Student: The target is a bacterial MoaD/ThiS family protein: MAKEVLVKYFNIIRGITSKSEERIRLNDEAVLSDLLFHLIDIYGQSFEKYIFNDKRELNSYIHLARKGQLNTVSLKQKINNDDEYYLFVAISGG

The starting design is a 70-residue minibinder: DLAEIFESMSVKELYKLAIRLLKERIEELEENGEDEEIYEEYKEMLEILEESRGDPSSRKFIISVLKMIA

Computed backbone of the complex, before any changes:
Amino acid sequence: MAKEVLVKYFNIIRGITSKSEERIRLNDEAVLSDLLFHLIDIYGQSFEKYIFNDKRELNSYIHLARKGQLNTVSLKQKINNDDEYYLFVAISGG
Amino acid sequence: DLAEIFESMSVKELYKLAIRLLKERIEELEENGEDEEIYEEYKEMLEILEESRGDPSSRKFIISVLKMIA
């Protein structure tokens, strides 16, 4: 059974998507990286270059969090139906 | 540098600072009456942060919010 999650975008990410939030349907076996790849398919390389470095890791200035799990998420963690994710850029001044 | 300062602070201090700064930014936006999208964005971030109640596990999230708004 497919899963549906809510993704909320902040700061420059909101500018790239032109949306404050979006519901995404993924298959029932999806993991968090599948969500990110789905978003890359929608928004293209401009989104991808903010999300991933050239080692296929989240850029250090990207914060991805889940409602109820504001600490570090794993890109291999399973998506649950009705999950809510937050995605934004945390730019350091230094 | 700000990142080093944030890394040296307790989660309780970080939480109080983030809440205070977010509220100040929101108040400034209310007074100007501009940038309704940014105002709504900060209000939403404040709600998320307040729901965390400064839980120690939210340390990295709080620092990320501080980097965004400082």
């Amino acid at each position: 059974m497919a899963k549906e999650v809510l993704v909320k975008y902040f700061n420059i990410i909101r500018g790239i998507t032109s949306k404050s939030e979006e519901r995404i349907r993924l298959n029932d076996e999806a993991v968090l990286s599948d969500l990110l790849f789905h978003l890359i398919d929608i928004y293209g390389q401009s989104f991808e270059k903010y999300i991933f470095n050239d080692k296929r890791e989240l850029n250090s200035y990207i914060h991805l969090a889940r409602k109820g799990q504001l600490n570090t998420v794993s890109l291999k963690q399973k998506i649950n139906n009705d999950d809510e994710y937050y995605l934004f850029v945390a730019i350091s001044g230094g | 540098d700000l990142a080093e300062i944030f890394e040296s602070m307790s989660v309780k201090e970080l939480y109080k600072l983030a809440i205070r700064l977010l509220k100040e930014r929101i108040e400034e936006l209310e007074e100007n009456g501009e940038d309704e999208e940014i105002y709504e964005e900060y209000k939403e971030m404040l709600e998320i942060l307040e729901e965390s109640r400064g839980d120690p596990s939210s340390r990295k999230f709080i620092i990320s919010v501080l980097k965004m708004i400082a």

How does it sit?

Tutor: All structures and binding outcomes here are computed, not measured. The binder lays helices 3 and 4 against the target's strands and neighbouring loops. Binder M45, I48 and F61 cover a hydrophobic patch formed by target F10, L70, Y86 and F88. Beside it, binder E44 makes salt bridges with target K8 and R14.

Student: The first trial is F61→T. What does that edit do?

Tutor: F61, on helix 4, rests against target H63, A65, L70 and F88. With threonine, the design is predicted to bind much more weakly, and no reliable pose emerges. A small, polar side chain probably cannot fill the ring's space.

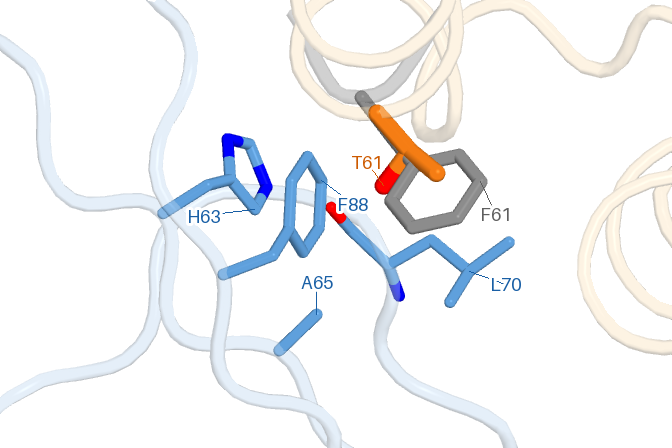
F61→T overlaid on the baseline pose near target H63, A65, L70 and F88, with the old side chain gray, the new one orange and target residues blue. Here and below, any dashes link polar atoms that lie close in one sampled model; the text follows the consensus of the predictions, so the two can differ.

Student: What about S52→G + F61→W? S52, on helix 3, only grazes target L70.

Tutor: This pair is also predicted to bind far more weakly, with its placement uncertain. Tryptophan may be too bulky, or glycine may loosen the helix.

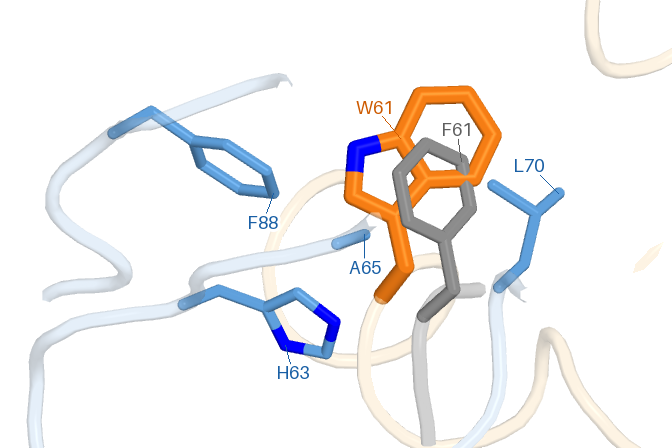
F61→W overlaid on the baseline pose, with target H63, A65, L70 and F88.

Student: Next is M45→Q + I48→P, both on helix 3.

Tutor: M45 lies against target F10 and F88, and I48 against target L70 and Y86. Much weaker binding is predicted, without a dependable pose. Glutamine brings a polar group to a greasy surface and proline disrupts helices, so either could be responsible.

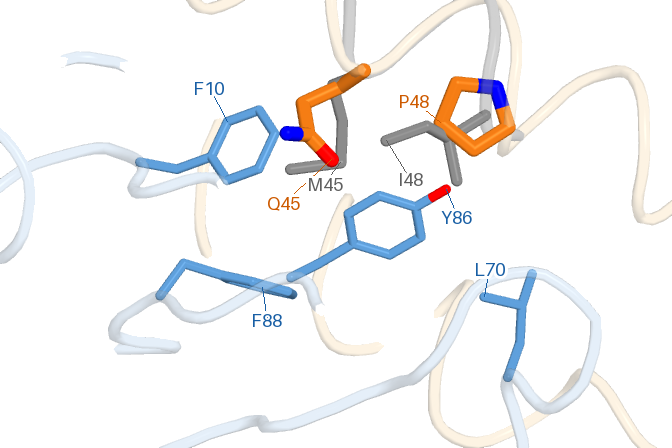
M45→Q + I48→P overlaid on the baseline pose, with target F10, L70, Y86 and F88.

Student: And D1→E, at the binder's N-terminus?

Tutor: D1 has no lasting contact with the target. The variant is predicted to bind about as tightly as the baseline. Glutamate finds no steady partner either, and the starting design stays.

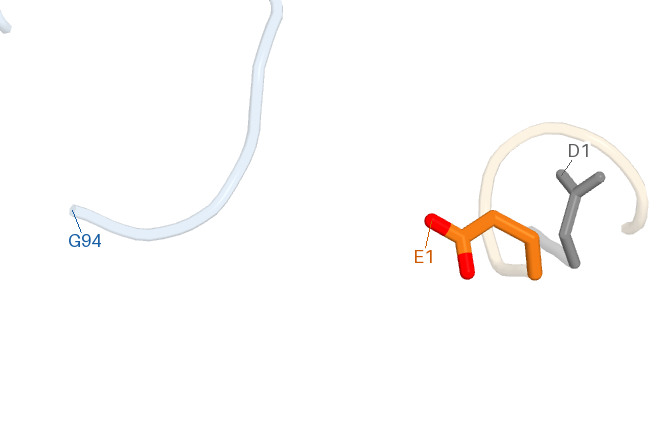
D1→E, with target G94.

Student: How does A3→F + E41→A fare?

Tutor: A3, on helix 1, is off the interface. E41, on helix 3, touches target F10 and R14 and hydrogen-bonds to the backbone of target N11. The design is predicted to bind more weakly, and its pose is unclear. Alanine's side chain cannot make that hydrogen bond, a plausible cause, though the new phenylalanine may contribute.

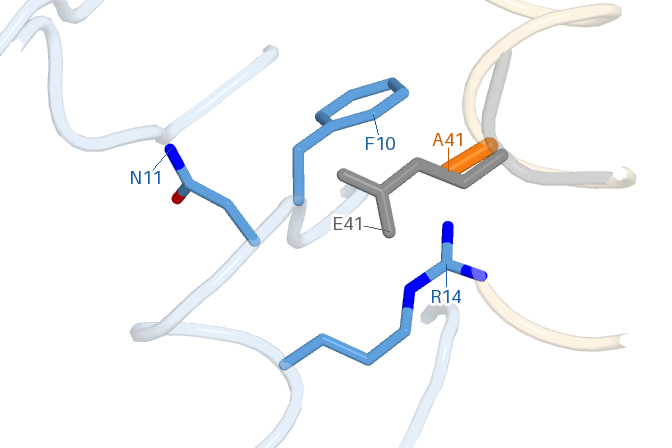
E41→A overlaid on the baseline pose, with target F10, N11 and R14.

Student: Then comes E41→D + R59→S. R59, on helix 4, has no steady target contact.

Tutor: These edits give a design predicted to bind much more tightly, and it becomes the baseline. D41 keeps the contacts with target F10 and N11 and adds a salt bridge to target R14. That arginine gives up binder E44 but also meets binder E37 and E40. Meanwhile, binder S59 and K60 form backbone hydrogen bonds with target N71. The shorter acid may seat R14 better, but the credit cannot be split between the edits.

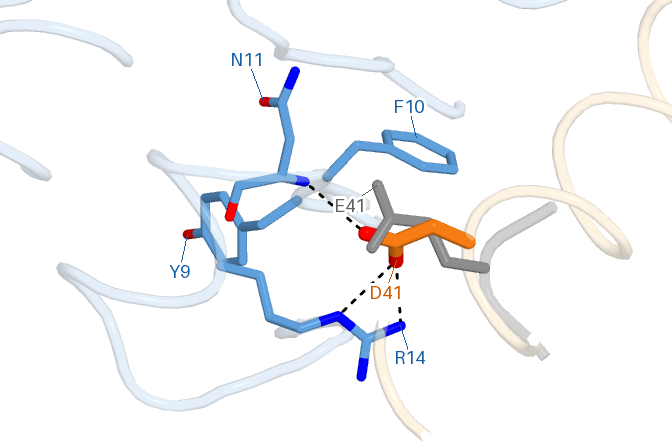
E41→D, with target Y9, F10, N11 and R14.

Student: What happens with F61→L + M68→L?

Tutor: Besides its packing, F61 now has a backbone hydrogen bond with target N71. M68, further along helix 4, brushes target N11, F88, V89 and I91. The pair is predicted to bind far more weakly and has no trustworthy placement. Both leucines are hydrophobic, so shape may matter as well as greasiness.

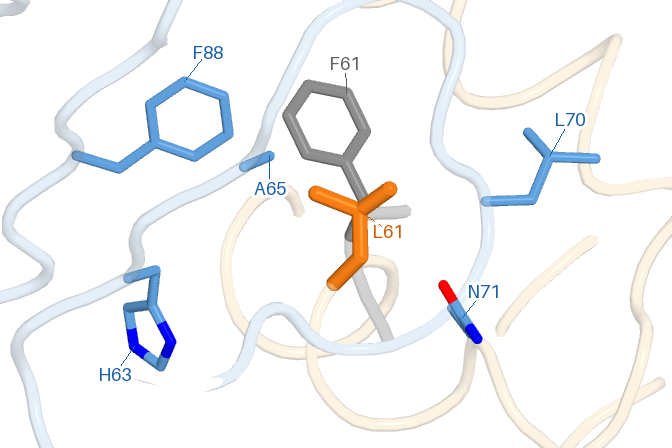
F61→L, with target H63, A65, L70, N71 and F88.

Student: And E40→K + E51→S, on helix 3?

Tutor: In the baseline, E40 forms a salt bridge with target R14, and E51 with target K67. The prediction is much weaker binding, with no settled pose. Both acids are gone, and the lysine would probably repel R14.

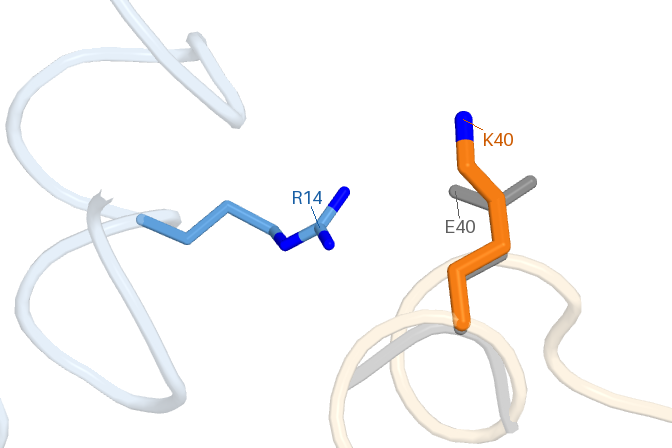
E40→K overlaid on the baseline pose, with target R14.

Student: D41→S + F61→M changes the acid beside target R14 and the ring beside target F88.

Tutor: That combination is predicted to bind much more weakly, and where it sits is uncertain. Serine cannot form the salt bridge and methionine lacks a flat, rigid face. Either loss might suffice.

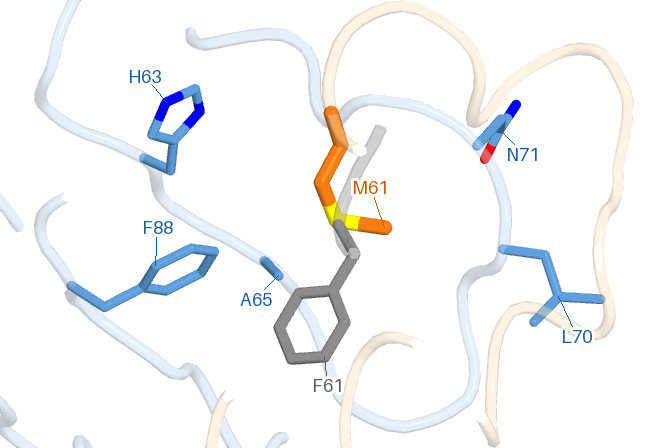
F61→M, with target H63, A65, L70, N71 and F88.

Student: What of K60→R + A70→N?

Tutor: K60, on helix 4, leans on target N71 and shares a backbone hydrogen bond with it. A70, the binder's last residue, has no stable contact. This design is predicted to bind more tightly and takes over as the baseline. R60 keeps the lysine's contacts, binder N70 skims target G93, and binder M68 settles against target F88. Helix 4 may sit more snugly, though neither edit is tested alone.

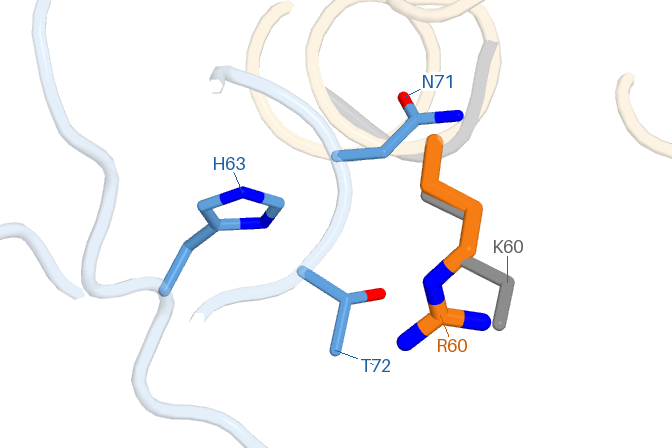
K60→R, with target H63, N71 and T72.

Student: Now M68→D, where the methionine touches target N11 and F88.

Tutor: Predicted binding is far weaker, and no convincing pose remains. A short, charged side chain probably loses the packing and is costly to bury beside an aromatic ring.

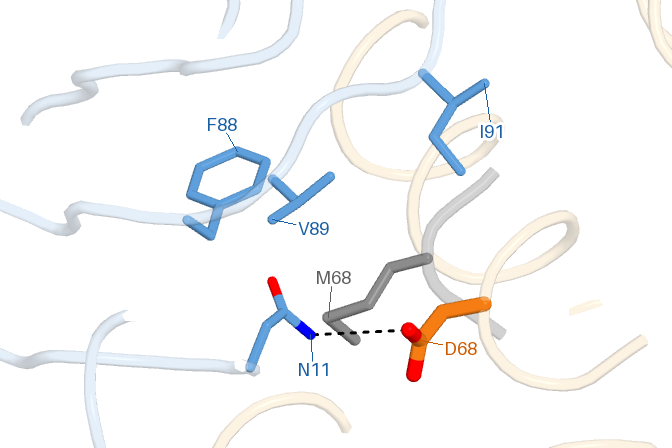
M68→D, with target N11, F88, V89 and I91.

Student: What does S52→V + N70→Q do?

Tutor: Binder S52 lightly touches target L70, as binder N70 does target G93. Predicted binding is essentially unchanged, so neither edit is kept. Valine packs against target L70, but binder S58 loses its contact there, and Q70 finds no steady partner. The gains and losses may cancel.

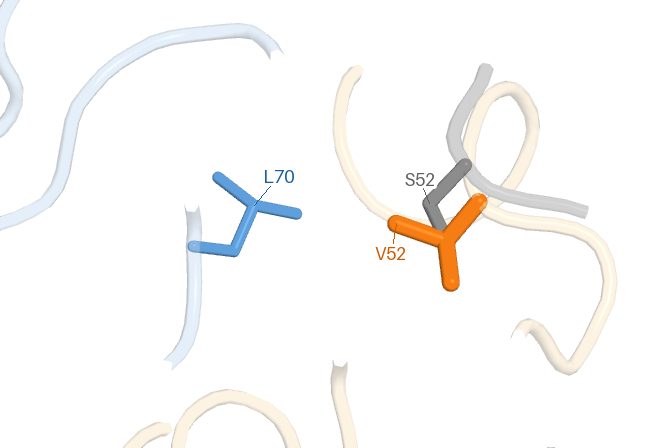
S52→V, with target L70.

Student: And F61→Y + K67→L?

Tutor: F61 holds its usual place, while binder K67, on helix 4, lies along target A90, I91 and S92. The variant is predicted to bind much more weakly, with no well-defined pose. Tyrosine's hydroxyl may not fit the site, or leucine may suit that loop less than a long, flexible lysine.

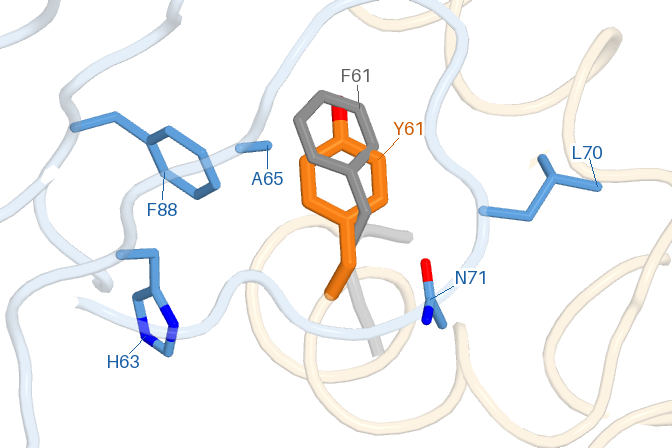
F61→Y, with target H63, A65, L70, N71 and F88.

Student: How about V65→M? That valine on helix 4 just grazes target F88.

Tutor: It is predicted to bind far more weakly. Methionine still only grazes F88, but binder F61 loses its backbone hydrogen bond with target N71, and binder M68 its packing on F88. The longer side chain may nudge helix 4 out of position.

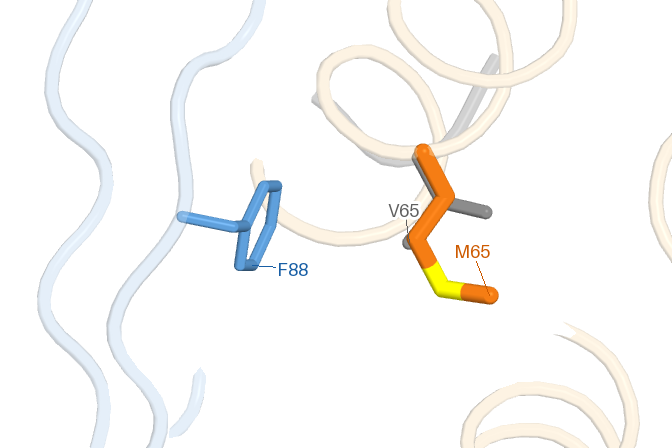
V65→M, with target F88.

Student: Next is E51→D + F61→L, with E51 now only brushing target K67 and F61 still on the hydrophobic patch.

Tutor: Much weaker binding is predicted, and the pose is unresolved. Since E51 touches so little, losing the ring is the likelier cause, though the trial does not isolate it.

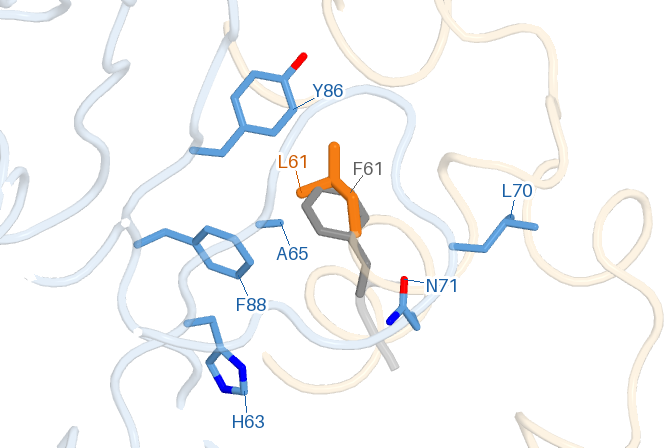
F61→L, with target H63, A65, L70, N71, Y86 and F88.

Student: What about S58→I, in the loop before helix 4?

Tutor: S58 rests on target L70. With isoleucine, the design is predicted to bind more tightly and becomes the baseline. I58 touches the same leucine, probably offering it more hydrophobic surface than serine does.

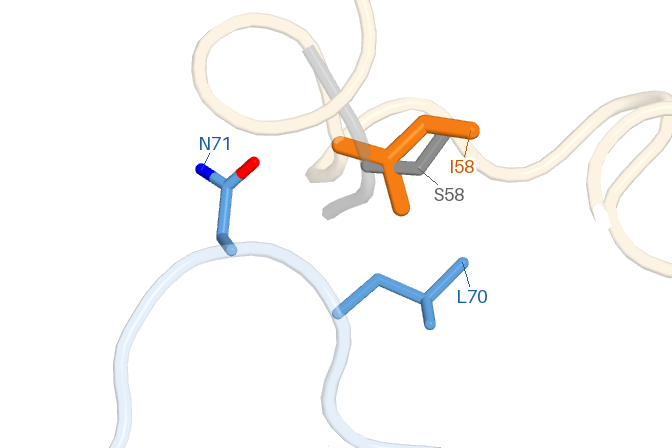
S58→I, with target L70 and N71.

Student: Which design is best overall?

Tutor: That one, carrying E41→D + S58→I + R59→S + K60→R + A70→N. It has a confidently modelled interface and is predicted to bind much more tightly than the start: DLAEIFESMSVKELYKLAIRLLKERIEELEENGEDEEIYEDYKEMLEILEESRGDPSISRFIISVLKMIN

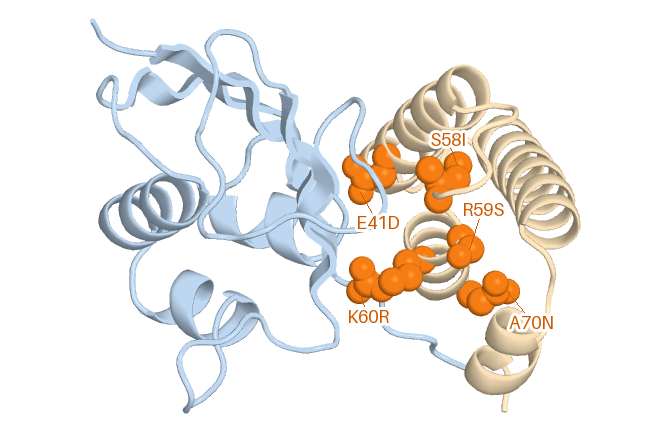
The final complex, with the target pale blue, the binder pale orange and side chains that differ from the start as orange spheres.

Student: So what does this target want from a binder?

Tutor: The predictions favor hydrophobic cover for target F10, L70, Y86 and F88, supplied by binder M45, I48, I58, F61 and M68. Phenylalanine looks best at 61: every design replacing it is predicted to bind much more weakly, although only threonine is tested alone.

They also favor acids along helix 3, with binder E40 and D41 pairing with target R14, and binder E44 with target K8. Binder residues 57 and 59 to 61 make backbone hydrogen bonds with target N71, while binder R60 also bonds to target T72 and binder S64 to target H63.

The predictions argue against polar or charged replacements on the hydrophobic patch, a longer side chain at binder position 65 and, less certainly, proline in helix 3 or a positive charge facing target R14.